The target is the nucleotide exchange factor GrpE from *Buchnera aphidicola*, and the binder is a 64-residue minibinder.

Target sequence: MNFKKENINTDILKESKMYLKNKNYISILELKKKKLKEKLLDIKKKNQVLLKNFNTKIYKKLELTYKFSLEKIILSILPILDSLEIACKSIQNYPEYKEIYKKLLKNNIFFRDILLKNNIKIIEETNVLFDPLIHQAMFLKKTKHFKKNYVVEIIQKGYILHNRLLRAAMVSVSTN

Starting binder sequence: NLKDFLIKVAEYYEGIPEDLEKLIKMQKDPDSDEKEIEKIQEKLQSGIKEERKEAKKVEKELKK

Here is the predicted structure of the unmutated complex.
């Protein structure tokens, strides 16, 4: 009776120590798991911020590249626009060229729509005060129809991309 | 000769507005084919060279 009772008590104590040791080990593992999950979440957040900043930098560089590329394209087209304007002026008063004139005018309208859609302003107004920032005076013209130092005639149209001058308009200016 | 010049000018300009619009649109698209962009740019530049050639012909005839 005492023999079996002492052996049973020793076995119960051993199992209790093992249970407590395992319980402490599980608690340590759960704490480590929690810490690793927190570190993973922190790394994930830092990576999302890095990706967002990188994407912002790439889009900004692409926008700048596009802006410079559009300027180069438009500068290369300006001689074509000038030639079209001259052709239209040369034939507008000749009825025998009416169909060709309509075709050239349609193309000119199409070009203007493309320029306006892309934030390109055309410097083509007459009867405005001469502005040396956007005009280049090629001739002085004596006329009573315009005030002194006003633009009388557009010799060659000027162009502005957003707020950047691509080409000044060549104009005649009144001396009144 | 003036009529022939004007016909060539009209033919030259007929497709250029579409080419310009296409070129601008392709510059906005990062997936655009660079070889096709170069092809359109060369077409536009060759048109300028052709116009100068025709202008020289007209100038030569006017000197007669």
């Amino acid at each position: 009776m005492n023999f079996k009772k002492e052996n049973i008590n020793t076995d119960i104590l051993k199992e209790s120590k093992m249970y407590l040791k395992n319980k402490n080990y599980i608690s340590i593992l759960e704490l480590k798991k929690k810490k690793l999950k927190e570190k993973l979440l922190d790394i994930k957040k830092k990576n999302q911020v890095l990706l967002k900043n990188f994407n912002t930098k790439i889009y900004k560089k692409l926008e700048l590249t596009y802006k410079f590329s559009l300027e180069k394209i438009i500068l290369s087209i300006l001689p074509i626009l000038d030639s079209l304007e001259i052709a239209c002026k040369s034939i507008q008063n000749y009825p025998e060229y009416k169909e060709i004139y309509k075709k050239l005018l349609k193309n000119n309208i199409f070009f203007r729509d493309i320029l306006l859609k892309n934030n390109i302003k055309i410097i083509e107004e007459t009867n405005v005060l001469f502005d040396p920032l956007i005009h280049q005076a090629m001739f002085l013209k004596k006329t009573k129809h315009f005030k002194k130092n006003y633009v009388v005639e557009i010799i060659q149209k000027g162009y502005i991309l957003h707020n950047r001058l691509l080409r000044a308009a060549m104009v005649s200016v009144s001396t009144n | 000769n003036l009529k022939d010049f004007l016909i060539k000018v009209a033919e030259y300009y007929e497709g250029i507005p579409e080419d310009l619009e296409k070129l601008i649109k392709m510059q906005k698209d990062p997936d655009s084919d660079e070889k096709e962009i170069e092809k359109i740019q060369e077409k536009l530049q060759s048109g300028i060279k052709e116009e100068r050639k025709e202008a020289k012909k007209v100038e030569k005839e006017l000197k007669k």

Everything below is computed, not measured: the structures are modelled, and each reported effect rests on how a structure prediction model scores the interface.

## Trial 1: Q to E at position 27

The first substitution, Q to E at position 27 of the binder, was computed to be neutral against the starting design, which remained the best design so far. Position 27 lies near the end of the binder's first helix. The exchange keeps the side chain about the same size but gives it a negative charge. The model could not settle on a placement for the binder with either residue, so there were no dependable contacts to compare, and the contacts do not explain the result.

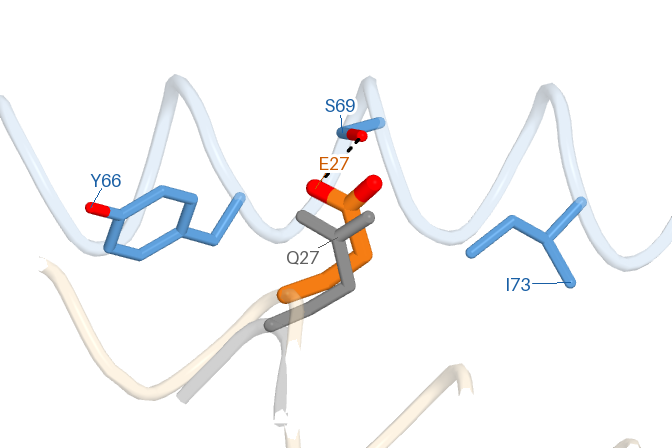
Close-up of Q27E, with the old side chain in gray, the new one in orange and target residues Y66, S69 and I73 in blue. Throughout, dashed lines are the polar contacts of just the one model drawn; the text goes by what most predictions agree on, which may be fewer bonds.

## Trial 2: E to Q at position 18

E to Q at position 18, in the middle of the binder's first helix, was computed to be neutral, and the starting design was kept. This substitution removes a negative charge while preserving size and polarity. Q18 was modelled against F110 of the target, a large aromatic residue. E18 had no reliable placement to set beside it, so it is unclear whether this contact was new. Perhaps the charge mattered little here because F110 offers no opposite charge to pair with it.

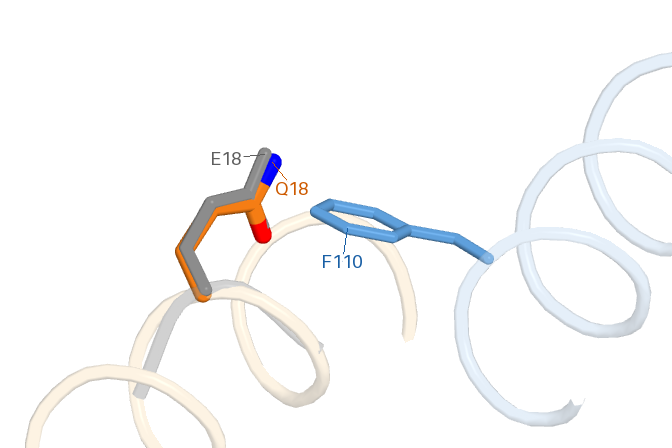
Close-up of E18Q beside target residue F110.

## Trial 3: Q to M at position 27 and Q to K at position 41

Two substitutions were made together on the starting design: Q to M at position 27, in the first helix, and Q to K at position 41, in the second. The pair was computed to be neutral and was not carried forward. The first replaces a polar side chain with a flexible hydrophobic one, and the second adds a positive charge. Neither residue had a trustworthy position before or after, so the contacts cannot show whether both were harmless or whether one offset the other.

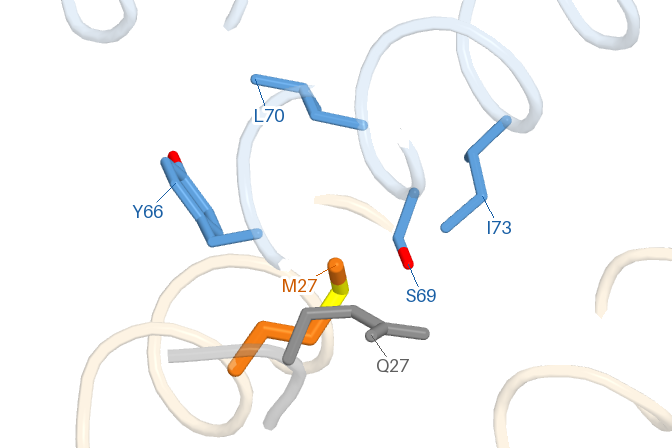
Close-up of Q27M with target residues Y66, S69, L70 and I73.

## Trial 4: L to P at position 23

L to P at position 23, in the binder's first helix, was computed to be unfavorable, and the starting design remained the best. The model gave no dependable contacts for L23 or P23, so the loss cannot be traced to a particular target residue. A likely reason lies within the binder itself: proline fits poorly inside a helix, because its backbone nitrogen has no hydrogen to offer to the helix's bonding pattern.

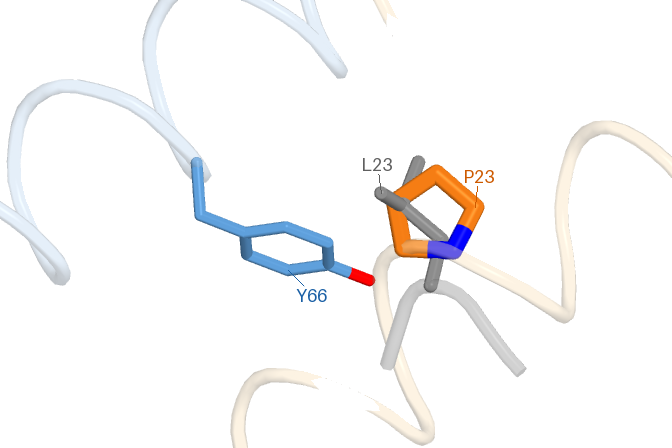
Close-up of L23P, with the old binder laid onto the new pose, and target residue Y66.

## Trial 5: L to I at position 44

L to I at position 44, in the binder's second helix, was computed to be neutral, and the starting design was kept. The two side chains are equally hydrophobic and the same size, differing only in where they branch. No reliable contact was modelled for either one. The mildness of the exchange may be enough to account for the result, but the interface gives no evidence either way.

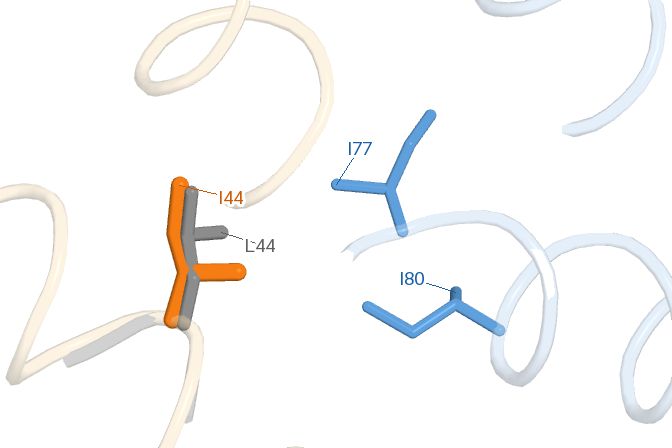
Close-up of L44I with target residues I77 and I80.

## Trial 6: L to M at position 2 and L to E at position 6

This trial combined L to M at position 2 with L to E at position 6, both near the start of the binder's first helix. Together they were computed to be neutral, so neither was carried forward. M2 made no lasting contact with the target. E6 made only slight contact with the target's Y97 and I100. A charged side chain would not be expected to gain much from hydrophobic I100, but the starting design had no dependable contacts here to lose, so the comparison says little about position 6.

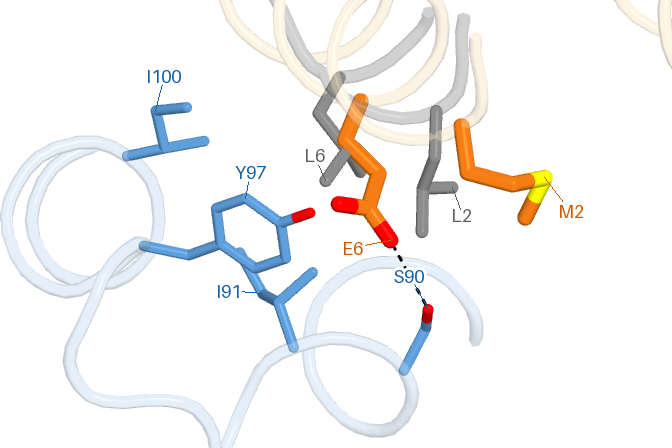
Close-up of L6E and L2M with target residues S90, I91, Y97 and I100.

## Trial 7: K to V at position 3 and E to D at position 21

K to V at position 3 and E to D at position 21, both in the binder's first helix, were tried together and computed to be unfavorable. The starting design stayed in place. The first substitution swaps a long, positively charged side chain for a short hydrophobic one, while the second keeps the negative charge on a shorter side chain. With no confident placement before or after, the contacts do not explain the loss, and it cannot be assigned to either position.

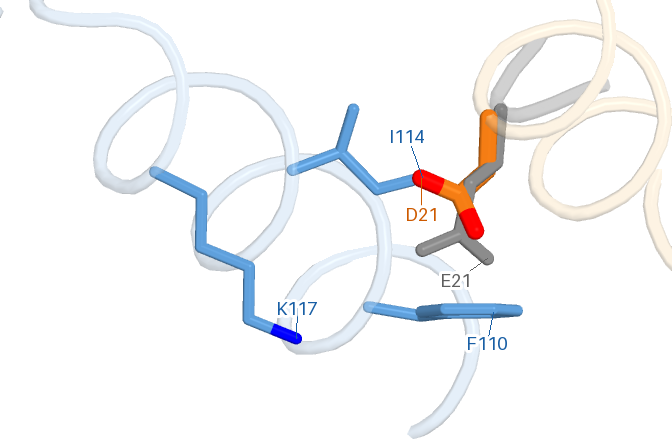
Close-up of E21D with target residues F110, I114 and K117.

## Trial 8: V to N at position 9

V to N at position 9, in the binder's first helix, was computed to be neutral, leaving the starting design as the best so far. A hydrophobic side chain gave way to a polar one of similar size. Neither V9 nor N9 had a reliable position against the target. The result is compatible with a position that contributes little, but without a settled pose that remains a guess.

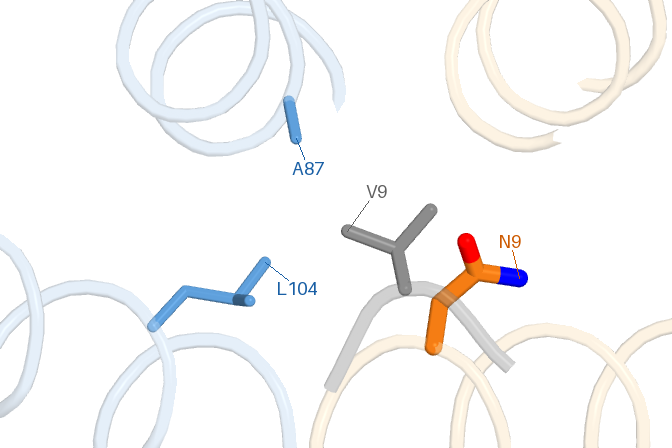
Close-up of V9N with target residues A87 and L104.

## Trial 9: Y to D at position 13 and L to P at position 23

Y to D at position 13 was combined with L to P at position 23, both in the binder's first helix. The pair was computed to be unfavorable and was set aside. No dependable contacts were modelled for the old or new residues. The proline had already been computed to be unfavorable alone, so it may account for the loss here too. What the change from a large aromatic side chain to a small charged one did at position 13 cannot be separated from it.

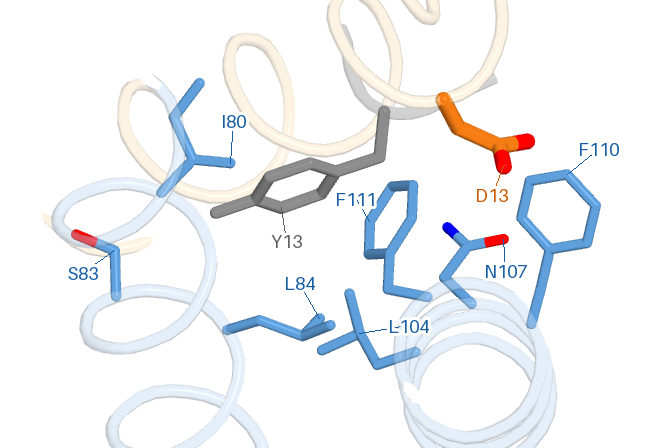
Close-up of Y13D with target residues I80, S83, L84, L104, N107, F110 and F111.

## Trial 10: I to L at position 24 and Q to M at position 27

I to L at position 24 and Q to M at position 27, one helical turn apart in the binder's first helix, were computed to be neutral together. The starting design was kept. This time the new side chains did have modelled contacts: L24 lay against L70 and N118 of the target, and M27 against S69, L70 and I73. Hydrophobic side chains suit L70 and I73, yet these contacts were not accompanied by a better predicted interface overall.

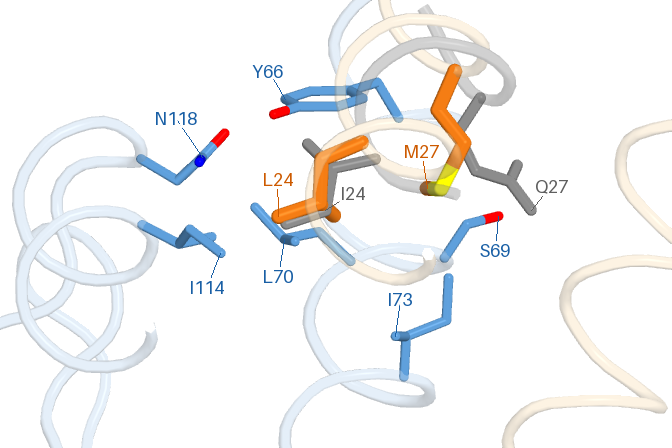
Close-up of Q27M and I24L with target residues Y66, S69, L70, I73, I114 and N118.

## Trial 11: Q to M at position 27 and E to F at position 51

Q to M at position 27, in the first helix, was paired with E to F at position 51, in the second. The pair was computed to be strongly favorable, and both substitutions were carried forward in a new best design. M27 was modelled against the target's F68 and L70, and F51 against its I80. At position 51, a charged side chain had been replaced by a large aromatic one, which is better suited to a hydrophobic neighbor such as I80. Q27M had been neutral in two other pairings, which points toward F51, but neither substitution was tested alone.

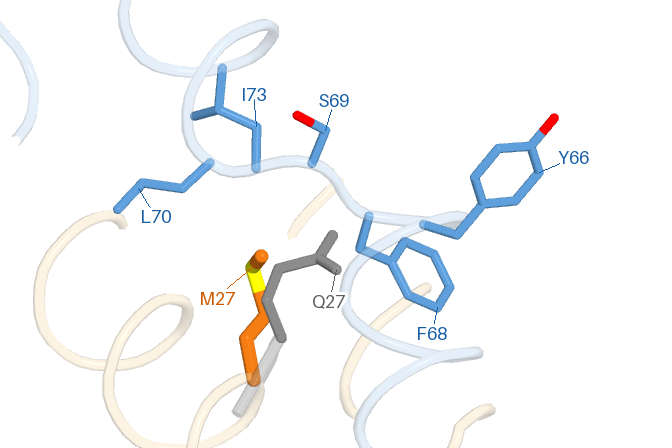
Close-up of Q27M with target residues Y66, F68, S69, L70 and I73.

## Trial 12: L to F at position 62

L to F at position 62, near the end of the binder's second helix, was computed to be unfavorable against the new best design, which was kept. L62 had packed against S90 of the target, whereas F62 held no steady contact. Elsewhere, the binder's M27 and K28 moved against the target's Y66, but M27 lost F68, Y13 lost I80, and the backbone of P30 lost a hydrogen bond to K60. The larger aromatic ring probably did not fit where leucine had.

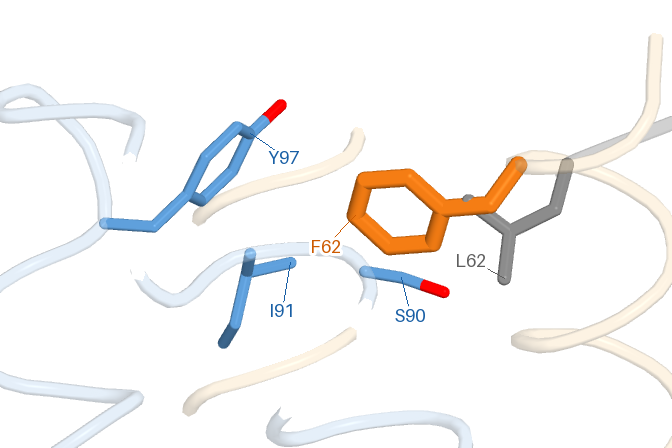
Close-up of L62F with target residues S90, I91 and Y97.

## Trial 13: Y to S at position 13

Y to S at position 13, in the binder's first helix, was computed to be strongly favorable and was carried forward. Y13 had packed against I80, L84, N107, N108 and F111 of the target, and its side chain had hydrogen-bonded to the backbone of N107. S13 kept only a hydrogen bond to N107. Meanwhile the binder's I16 gained packing against I80, although L20 lost its contact with I74 and the backbone of P30 lost its hydrogen bond to K60. The tyrosine made more contacts, so contact number does not explain the gain. Its bulk may have held the helix in a poorer position.

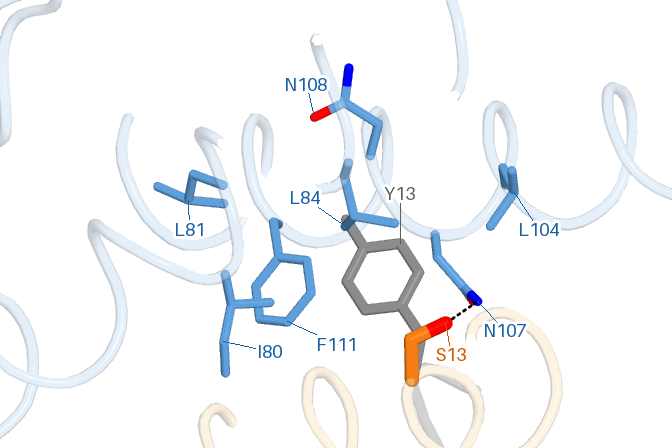
Close-up of Y13S with target residues I80, L81, L84, L104, N107, N108 and F111.

## Trial 14: E to N at position 18 and I to G at position 24

E to N at position 18 and I to G at position 24, both in the binder's first helix, were computed to be unfavorable together, so the design carrying S13 was kept. N18 still packed against the target's F110, as E18 had. I24 had packed against Y66, L70 and N118, while G24 made only slight contact with Y66 and N118. Three other binder residues gained contacts, among them Q41, which hydrogen-bonded to S69, but I16, L20 and L23 each lost a hydrophobic one. Glycine has no side chain to fill the space isoleucine occupied, a plausible source of the loss, though the pair was not separated.

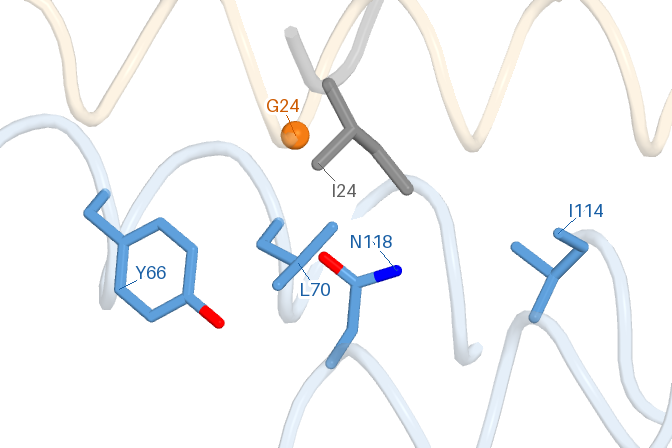
Close-up of I24G with target residues Y66, L70, I114 and N118.

## Trial 15: K to M at position 28 and F to I at position 51

K to M at position 28, at the end of the first helix, and F to I at position 51, in the second, were computed to be strongly unfavorable together. Neither was carried forward. K28 had packed against the target's Y66 and hydrogen-bonded to N118, and M28 held no steady contact. F51 had packed against I80, S83 and L84, and I51 kept only I80. Both positions lost contacts, so the blame cannot be divided with certainty. At position 51, the smaller side chain probably could not cover the same surface.

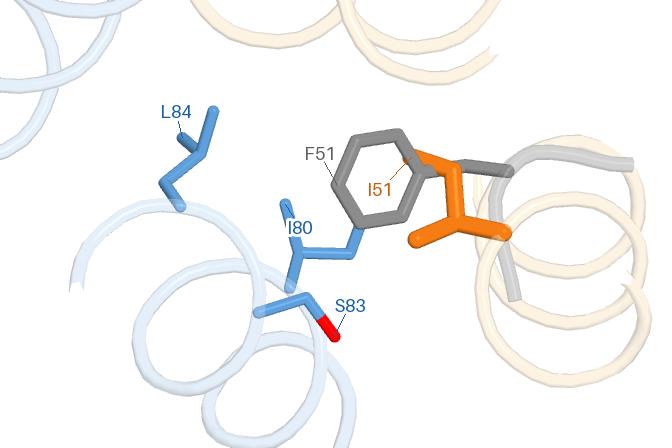
Close-up of F51I with target residues I80, S83 and L84.

## Trial 16: M to V at position 27 and F to M at position 51

M to V at position 27 and F to M at position 51 were computed to be unfavorable together, and the best design so far was unchanged. M27 had packed against the target's S69 and I73, while V27 packed against F68 instead. M51 retained I80 and L84 but lost the contact F51 had made with S83. Valine is shorter than methionine, and methionine lacks phenylalanine's aromatic ring, so either change could have weakened the predicted packing. The trial does not say which mattered more.

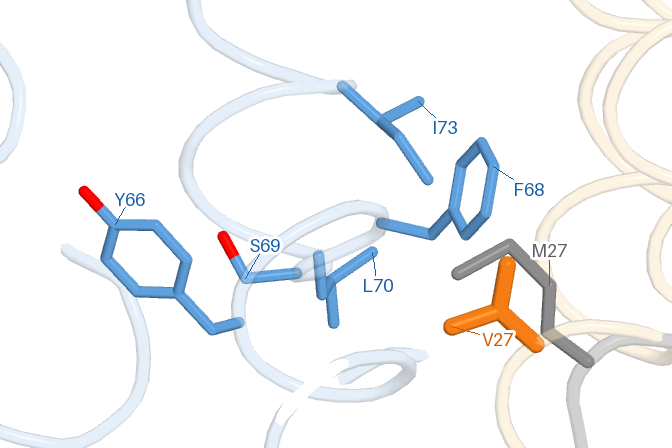
Close-up of M27V with target residues Y66, F68, S69, L70 and I73.

## Trial 17: P to A at position 17

P to A at position 17, in the binder's first helix, was computed to be favorable and was carried forward. The contacts at the position itself did not change: P17 and A17 both packed against F110 and F111 of the target. Elsewhere, the binder's L2 gained packing against Y97, and S13 against L84. Since the local contacts were the same, the benefit may come from the helix, which accommodates alanine far more readily than proline.

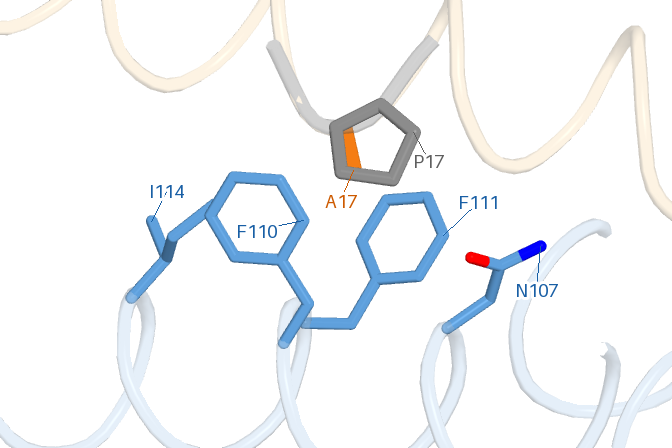
Close-up of P17A with target residues N107, F110, F111 and I114.

## Trial 18: I to W at position 37 and A to E at position 55

I to W at position 37 and A to E at position 55, both in the binder's second helix, were computed to be unfavorable together, leaving the design with A17 as the best so far. I37 had packed against the target's L64 and F68, while W37 only grazed S69. At position 55, a slight contact with S83 became a hydrogen bond from E55. V9 and Q45 gained contacts with L104 and S76, but F51 lost L84 and L62 lost S90. Tryptophan may simply be too large for the space isoleucine filled, and the added hydrogen bond did not make up for the losses.

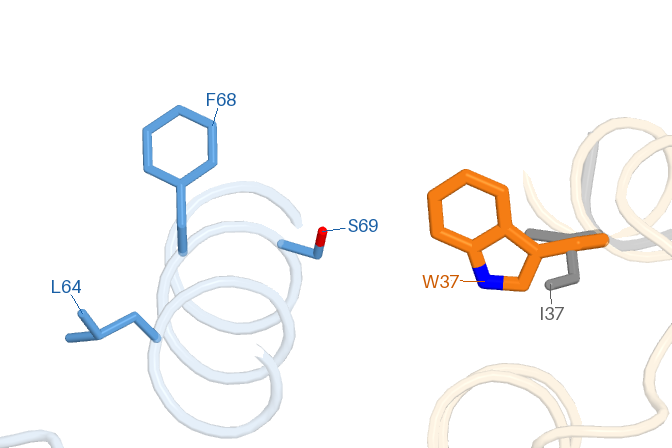
Close-up of I37W with target residues L64, F68 and S69.

## Trial 19: K to L at position 28 and S to V at position 32

K to L at position 28, at the end of the first helix, and S to V at position 32, in the loop between the helices, were computed to be neutral together and were not carried forward. K28 had hydrogen-bonded to the target's N118, and L28 made only slight contact with K61. The backbone of S32 had hydrogen-bonded to K60, and V32 just touched that residue. The binder's I48 also lost its packing against S76. Why these losses carried no predicted cost is not clear from the contacts.

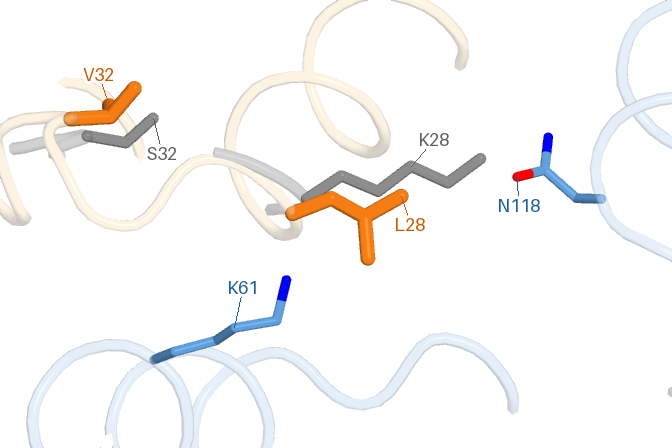
Close-up of K28L and S32V with target residues K61 and N118.

## The best design overall

The best design overall was the one reached in trial 17. It differs from the starting design by four substitutions, Q27M, E51F, Y13S and P17A, and was computed to be strongly favorable against it. Its modelled placement on the target is also confident, which the starting design's was not.

Final binder sequence: NLKDFLIKVAEYSEGIAEDLEKLIKMMKDPDSDEKEIEKIQEKLQSGIKEFRKEAKKVEKELKK

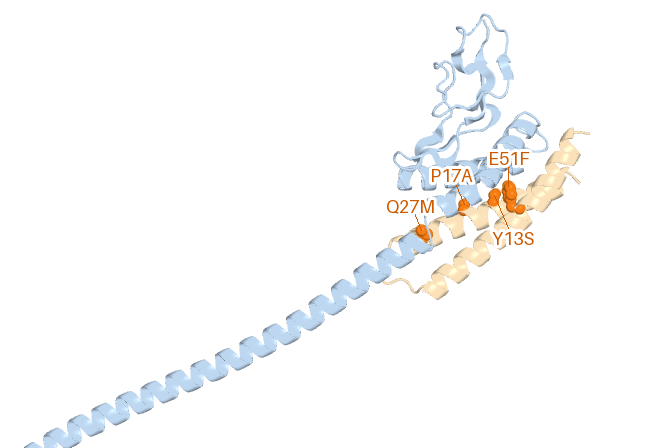
The whole final complex, with the target in pale blue, the binder in pale orange and the side chains that differ from the start shown as orange spheres.

## What this target wants from a binder

The predictions favor a binder that lays two helices along a largely hydrophobic surface. In the final model, the first helix carries much of the interface. L2, L6 and I7 meet the target around I91, Y97 and I100, and I16, L20, L23, I24 and M27 continue along I73, I77, I80, F111 and L70. These positions call for hydrophobic side chains. On the second helix, I37 packs against L64 and F68, I48 against I77 and I80, and F51 against I80 and L84.

Position 51 seems to want a large aromatic side chain. Phenylalanine arrived in a strongly favorable pair, and both pairs that replaced it were unfavorable, although no trial isolated it. Methionine at position 27 suits its hydrophobic surroundings, but its own contribution is equally unproven.

Size matters as much as hydrophobicity. Position 13 favors a small polar residue, with serine beside N107 clearly preferred to tyrosine. Leucine was preferred to phenylalanine at position 62, and isoleucine may likewise suit position 37 better than tryptophan.

Charge has a place at the edges. In the final model, E34 and E38 form salt bridges with the target's K67, and K28 hydrogen-bonds to N118, though a pair that removed this last bond was neutral.

The clearest thing to avoid is proline within the first helix: adding it at position 23 was unfavorable, and replacing it at position 17 was favorable. Glycine at position 24 is also best avoided, with the reservation that it was tested only alongside another change. The neutral results from the earliest trials deserve little weight as evidence of tolerance, because the starting design had no settled pose against which to judge them.